The target is a YCII-related domain-containing protein from Alcanivoracaceae, and the sequence used here may be one domain of it. The site is formed by helices, strands and their connecting loops, and it mixes hydrophobic side chains with polar and charged ones. The binder is a nanobody, and both chains are numbered sequentially.

Target sequence: MKYLCLVYIDEQRLAALPRQALDRLAADSAAYDSALQQRHCVLDARCLRSAQLATTVRPGHPDANVPLITDGPYADTSEQLSGYMLIEAGDLDQAIRIAAQIPAGALGCVEIRPLGP

Starting nanobody: QVQLQESGGGLVQTGGSLRLSCKASGRTSSVIITAWSRQAPGKQREFVASIRTGTGRTYYSGSVKGRFTVSRDNAKETVYLQMNDLKPEDSAVYYCAAVAETPSYSLFGYRMYWGRGTQVTVSS

A model of the two together, with the target as the first chain:
């Protein structure tokens, strides 16, 4: 079964980290990605550019003249989407174990979404 | 790679002002946040201020809010820290840091680069 892990990070927490902590997170993330690749459970994974570069489009009602276009993510929250991992797992319990060990999740959270058919 | 060079430190009297500069070179288009921190002798390094490259949004620690201003000159790839109404407790080595995005398939695609620091000394 396929699950999409959505990684959210608070960029202010990132900016405030001591050097040693950020270096450790980077090293742990690289090691965990390598371990997951050896298990063949990662189908795709990608970092997104900073949410500062997001554009939000609201197409509007069919009767509307113009869509609403705004700079930034659709939700102005402290934790913003920063990456994703598409995984193959036997069940949700296995997906939770994989997501709980994503090192970047310590700066925010990981949301697990089962893929639709 | 991103290289950072701080400048503008020195000796100043209480109540005075200084402007620090952090010049970035290399792959500067990857930088999303520039931050200032400081470390006084015998103390832990503490966050001072930061600025987002894309939005220009700024953040300040409580100890400097209202006295310090961080800003960025995009054309010069330079971030400034304007320090006003300086106090002896502001004496420290001030460090510039850049959080940059890296090309990566890992879910932590950031790297931090640090300058070597510049000394600020505020005399009574």
């Amino acid at each position: 079964m396929k699950y999409l892990c959505l990684v959210y990070i608070d960029e202010q927490r990132l900016a405030a980290l001591p050097r040693q902590a950020l270096d450790r997170l980077a090293a742990d993330s690289a090691a965990y990605d390598s371990a997951l690749q050896q298990r063949h459970c990662v189908l795709d994974a990608r970092c997104l550019r900073s949410a500062q570069l997001a554009t939000t489009v609201r197409p509007g009602h069919p009767d509307a003249n113009v869509p609403l276009i705004t700079d930034g993510p659709y939700a102005d929250t402290s934790e913003q989407l920063s990456g994703y991992m598409l995984i193959e797992a036997g069940d949700l319990d296995q997906a939770i174990r994989i997501a709980a060990q994503i090192p970047a999740g310590a700066l925010g959270c990981v949301e697990i979404r089962p893929l639709g058919p | 790679q991103v290289q950072l060079q701080e400048s503008g430190g020195g000796l100043v009297q209480t109540g005075g002002s200084l402007r620090l500069s952090c010049k970035a070179s290399g792959r500067t288009s990857s930088v999303i946040i520039t931050a200032w921190s400081r470390q006084a002798p015998g103390k832990q390094r503490e966050f001072v201020a930061s600025i987002r490259t894309g939005t220009g949004r700024t953040y300040y620690s409580g100890s400097v809010k209202g006295r310090f201003t961080v800003s960025r000159d995009n054309a010069k790839e330079t971030v400034y820290l304007q320090m006003n109404d300086l106090k002896p407790e502001d004496s420290a080595v001030y460090y510039c840091a850049a959080v940059a995005e890296t090309p990566s398939y890992s879910l932590f695609g950031y790297r931090m680069y640090w300058g070597r620091g510049t000394q600020v000394t505020v005399s009574s």

All structures and rankings come from computational prediction, with no laboratory measurement of binding. Each variant is built on and compared with the reference, the best design up to that point. In the starting model, CDR3 lies against the target's helices and strands, while CDR1 and CDR2 meet the region around target Glu11, Gln12 and Gln52.

## Variant 1: Glu101Ala and Gly109Ala

Combining Glu101Ala and Gly109Ala in CDR3 gives a design that ranks far worse than the start. In the reference, binder Glu101 forms a salt bridge with target Arg49 and a hydrogen bond to the backbone of target Ser50, while Gly109 only grazes target Cys47. The variant cannot be placed reliably on the target. Alanine can make neither of the glutamate's polar interactions, a plausible cause, although the two substitutions are not separated.

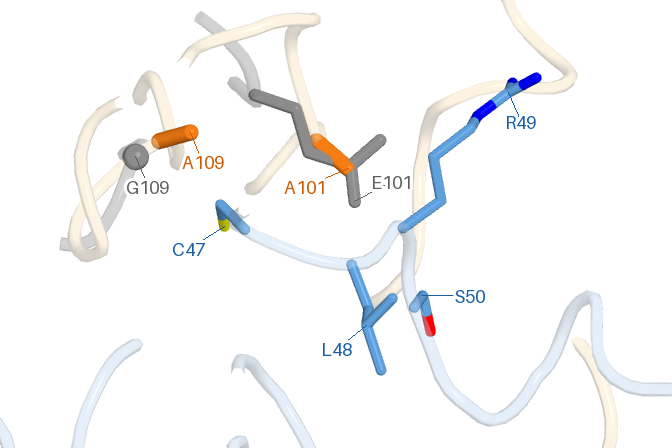
Glu101Ala and Gly109Ala, with old side chains in gray, new ones in orange, and target Cys47, Leu48, Arg49 and Ser50 in blue. The close-ups each come from a single predicted structure, whose polar contacts are dashed; the text goes by what most predictions agree on, which may be fewer bonds.

## Variant 2: Met112Val

Met112Val, in CDR3, ranks lower than the reference. The methionine rests against Leu22 on a target helix, and with valine the position of the nanobody becomes uncertain. A shorter, branched side chain may be unable to reach this leucine, even though it is also hydrophobic.

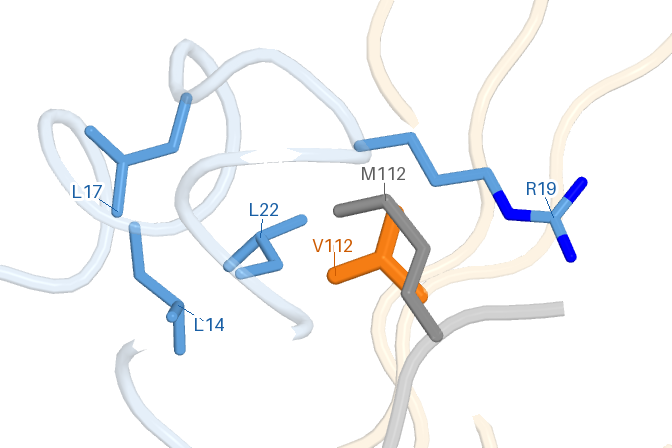
Met112Val beside target Leu14, Leu17, Arg19 and Leu22.

## Variant 3: Thr53Tyr

With Thr53Tyr in CDR2, the design ranks much lower. The threonine makes only marginal contact with target Gln52, and the variant yields no dependable model of the complex. As there is little contact to lose, the likelier explanation is that a large ring crowds the interface or distorts the loop.

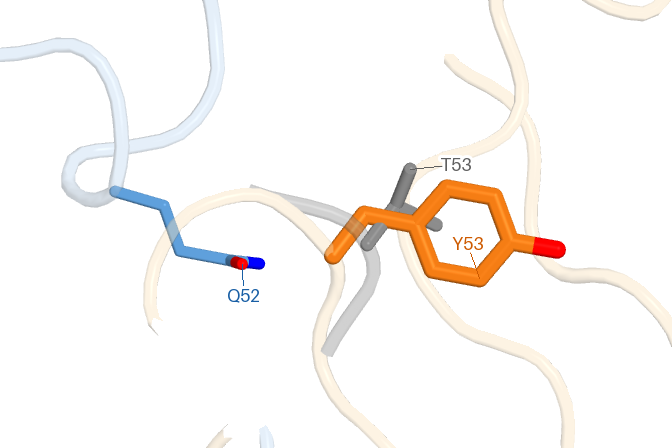
Thr53Tyr near target Gln52, with the variant superimposed on the pose of the earlier design.

## Variant 4: Tyr105Ser

The CDR3 substitution Tyr105Ser ranks better, and this variant becomes the reference. The tyrosine brushes target Asp33 and Ala45, whereas the serine keeps only a light contact with Asp33. These contacts do not explain the gain. A small polar residue may simply be easier to accommodate beside the aspartate than a ring with little to pack against.

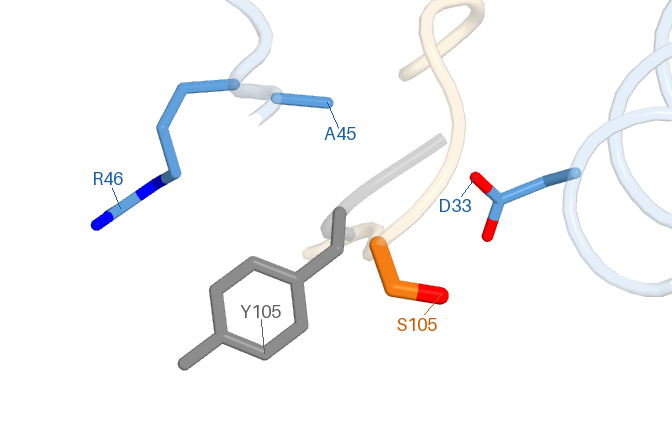
Tyr105Ser with target Asp33, Ala45 and Arg46.

## Variant 5: Leu107Met and Phe108Val

Together, Leu107Met and Phe108Val in CDR3 rank far below the new reference. Binder Leu107 lies against Arg46, Tyr84 and Met85 on the target's strands, and Phe108 nestles among Leu14, Leu22, Leu25 and Ala26 on its helices. No trustworthy arrangement emerges for the variant. Valine is probably too small to replace the ring, and methionine may fit the strands less snugly, but their individual effects are unknown.

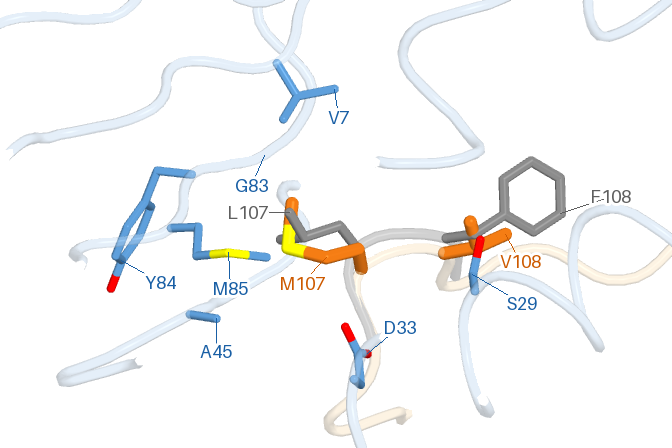
Leu107Met and Phe108Val with target residues including Val7, Ser29, Asp33, Tyr84 and Met85.

## Variant 6: Arg52Gly and Gly109Pro

Pairing Arg52Gly in CDR2 with Gly109Pro in CDR3 ranks higher, and both substitutions are carried forward. Removing the arginine gives up a salt bridge with target Glu11 and most of this position's contact with target Gln52. The proline, however, packs against target Cys47, which the glycine hardly reached.

Elsewhere, binder Thr55 gains a hydrogen bond to target Gln52, and binder Leu107 and Tyr110 gain packing against target Cys47 and Ile9, respectively. Proline adds nonpolar surface and restricts the backbone, which may settle CDR3 against the strands. This variant alone cannot assign the gain to either substitution.

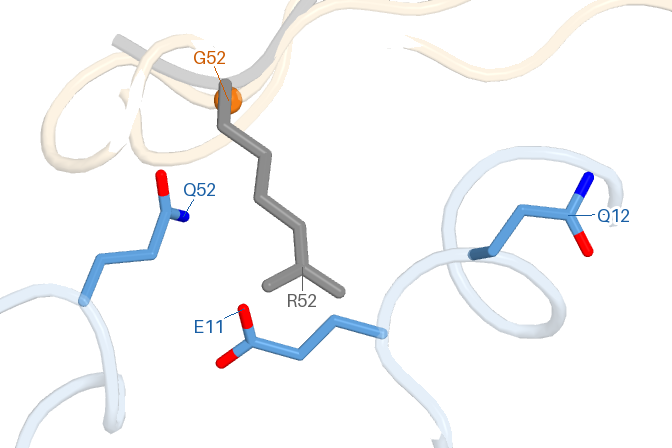
Arg52Gly with target Glu11, Gln12 and Gln52.

## Variant 7: Pro109Gly

The reversion Pro109Gly ranks worse, so the proline stays. Contact between this position and target Cys47 fades to a light touch. Its neighbors lose packing too: binder Leu107 with target Cys47, Phe108 with target Ala104, and Tyr110 with target Ile9. Because binder Gly52 is retained, this comparison isolates a contribution from the proline, and the spread of the losses suggests that it shapes the surrounding loop.

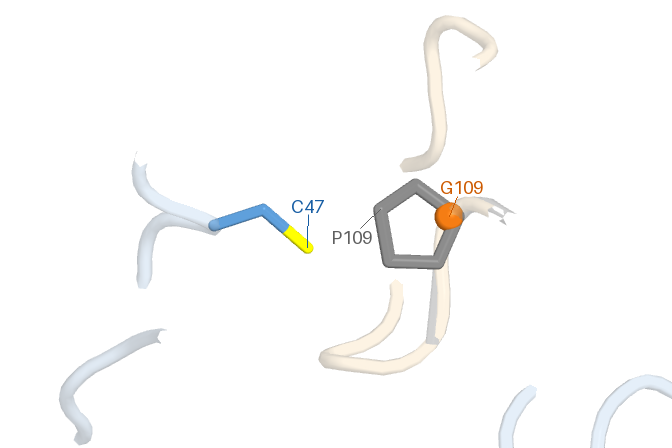
Pro109Gly next to target Cys47.

## Variant 8: Phe108Arg

Phe108Arg ranks far worse than the reference. Here the CDR3 phenylalanine sits in a hydrophobic pocket made of the target's Leu14, Leu22, Leu25, Ala26, Ala104 and Leu107. With arginine, the prediction finds no convincing placement for the nanobody. The likely cost is twofold: the ring's packing is lost, and a charge is brought among side chains that cannot compensate for it.

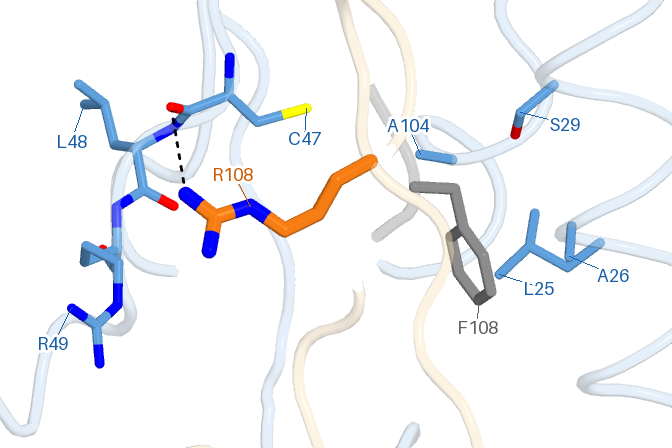
Phe108Arg with target residues including Leu25, Ala26, Ser29, Cys47 and Ala104.

## Variant 9: Gly52His and Glu101Tyr

A design carrying Gly52His in CDR2 and Glu101Tyr in CDR3 ranks lower. The histidine makes more contact than the glycine, packing against target Glu11 and Gln52 and hydrogen bonding to target Gln12 and Gln52. The tyrosine lies against target Cys47 and Arg49, but lacks the glutamate's salt bridge to Arg49 and its hydrogen bond to the target Ser50 backbone.

Binder Leu107 and Phe108 also lose their respective contacts with target Cys47 and Ala104. As in variant 1, removal of the glutamate is a reasonable suspect, though again it is not isolated.

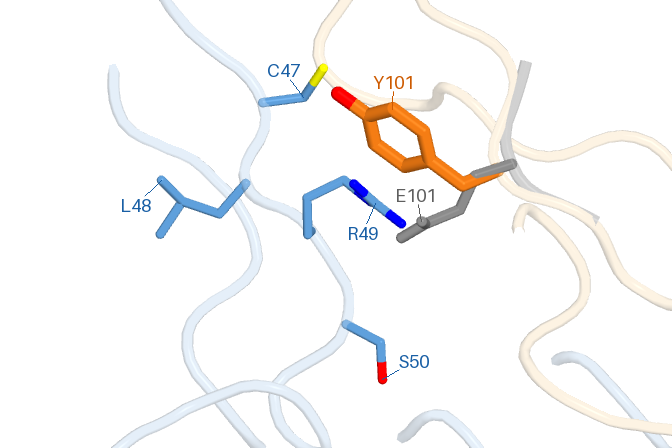
Glu101Tyr with target Cys47, Leu48, Arg49 and Ser50.

## Variant 10: Gly54Tyr

Gly54Tyr in CDR2 ranks higher and joins the reference. The glycine offers only a backbone hydrogen bond to target Gln52. The tyrosine preserves that bond, packs against target Gln52 and Leu53, and adds a hydrogen bond to target Arg49. A ring tipped with a hydroxyl appears well suited to this partly nonpolar, partly charged surface. The contrast with Thr53Tyr suggests that adjacent loop positions offer very different amounts of room.

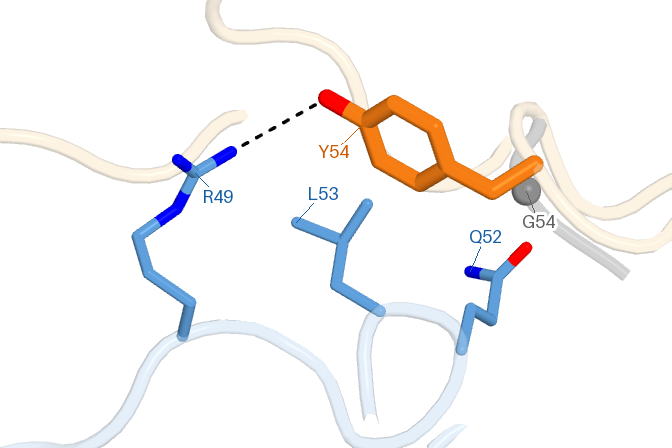
Gly54Tyr with target Arg49, Gln52 and Leu53.

## Variant 11: Ser29Asp and Tyr59Phe

Ser29Asp in CDR1 and Tyr59Phe in CDR2 leave the ranking essentially unchanged and are not kept. Like the serine, the aspartate only skims target Arg49, so its charge yields no salt bridge. The phenylalanine packs against target Gln12 as the tyrosine does, suggesting that the hydroxyl matters little here.

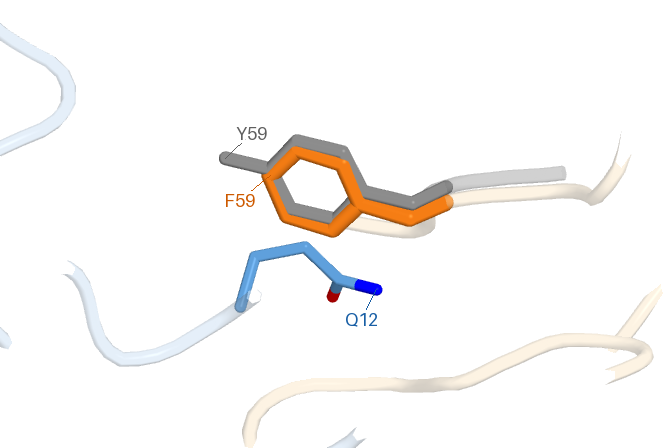
Tyr59Phe beside target Gln12.

## Variant 12: Arg111Lys

Arg111Lys in CDR3 ranks about level with the reference, which is retained. The arginine lightly touches target Leu22 and Ala26, and the lysine touches only Leu22, just as lightly. The result fits a charge-preserving exchange at a position with little direct role in the interface.

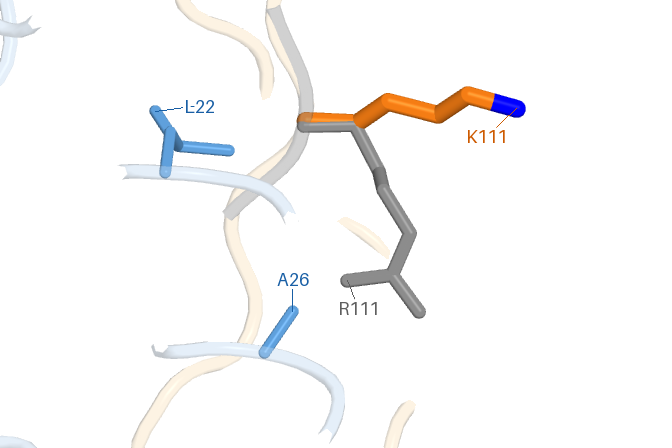
Arg111Lys with target Leu22 and Ala26.

## Variant 13: Gly52Ala

With Gly52Ala in CDR2, the design ranks much the same, and the glycine stays. Neither residue makes more than slight contact with target Gln52. Binder Met112 gains packing against target Ala15, while Thr55 loses a hydrogen bond to target Gln52 and Arg57 loses a salt bridge with target Asp76. These shifts may offset one another, or each may count for little.

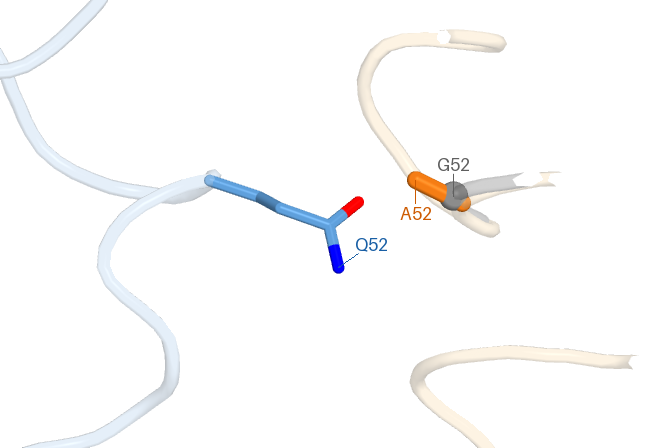
Gly52Ala near target Gln52.

## Variant 14: Ser29Phe

Ser29Phe in CDR1 makes no clear difference to the ranking and is not adopted. The serine lies at the fringe of target Arg49, and the phenylalanine finds no consistent contact with the target. The added hydrophobic surface apparently goes unused.

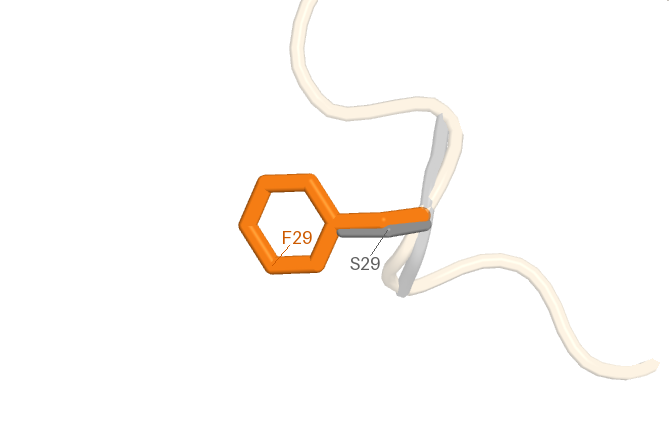
Ser29Phe, with no target residue close enough to be drawn.

## Variant 15: Thr53Ser

Thr53Ser in CDR2 ranks on a par with the reference, so the threonine remains. In this background, both residues form a backbone hydrogen bond to target Gln52. Threonine's methyl group seems dispensable, consistent with a position that acts through its main chain and accepts small side chains.

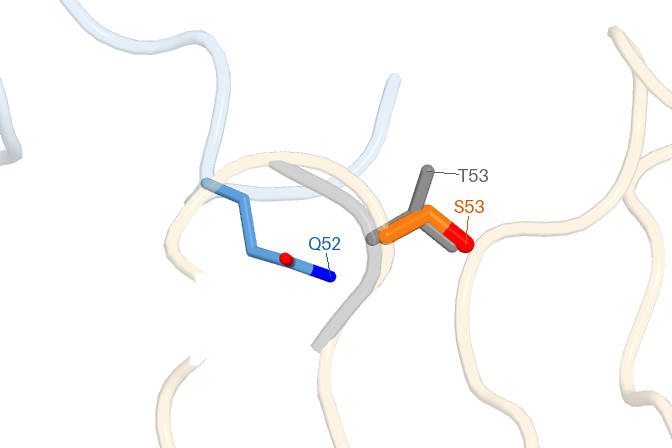
Thr53Ser next to target Gln52.

## Variant 16: Tyr59Asn

The ranking holds roughly steady with Tyr59Asn in CDR2, which is not carried forward. The asparagine still packs against target Gln12, although binder Ser50 loses its hydrogen bond to that residue. Neither the aromatic ring nor this bond appears essential.

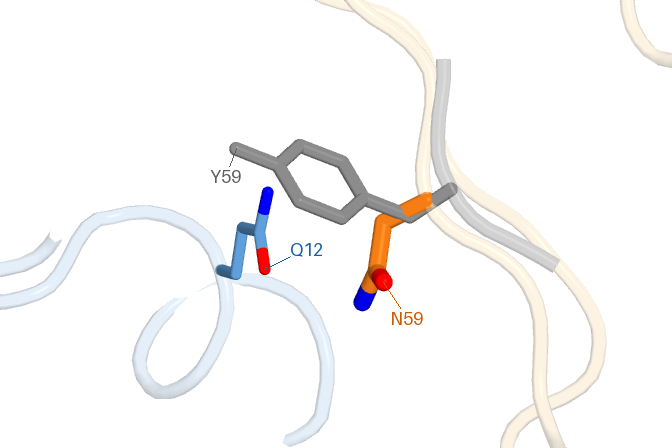
Tyr59Asn beside target Gln12.

## The final design

The best design is variant 10, which carries Arg52Gly, Gly54Tyr, Tyr105Ser and Gly109Pro. It ranks far better than the starting nanobody, and its interface is predicted with confidence. In its model, binder Ser105 forms a hydrogen bond to target Asp33.

Final sequence: QVQLQESGGGLVQTGGSLRLSCKASGRTSSVIITAWSRQAPGKQREFVASIGTYTGRTYYSGSVKGRFTVSRDNAKETVYLQMNDLKPEDSAVYYCAAVAETPSSSLFPYRMYWGRGTQVTVSS

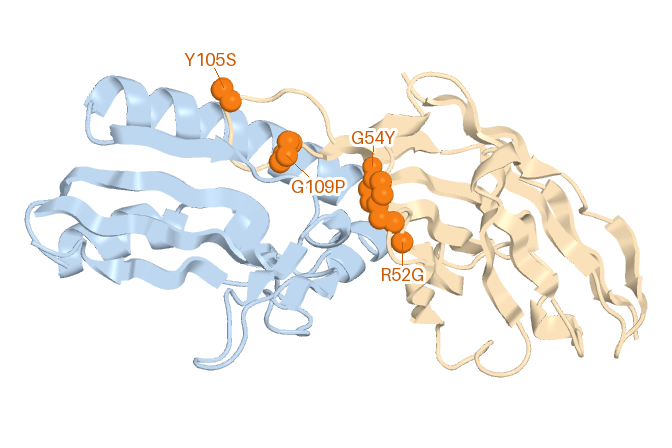
The final complex, with the target in pale blue, the binder in pale orange and side chains that differ from the start as orange spheres.

## What the target wants from a binder

The predictions favor a hydrophobic CDR3 surface that spans the target's helices and strands. Binder Phe108 fills the leucine-rich pocket, binder Leu107 covers the strands around target Tyr84 and Met85, and Tyr110 meets target Ile9 and Leu14. Proline is preferred to glycine at binder position 109, against target Cys47, and methionine to valine at 112, against target Leu22.

Around this core, the favored binder has serine at 105, beside target Asp33, and tyrosine at 54, reaching target Arg49, Gln52 and Leu53. It keeps a small residue at 53, where the CDR2 backbone hydrogen bonds to target Gln52. It also retains Glu101 opposite target Arg49, although the support for this comes only from paired substitutions. Glycine and alanine serve about equally at binder position 52, and positions 29, 59 and 111 are indifferent to the replacements tried.

The predictions argue against a charge at binder position 108, a bulky ring at 53 and, less certainly, a smaller side chain at 108 or loss of the acid at 101. Added bulk is favored where it meets target surface while preserving the existing contacts.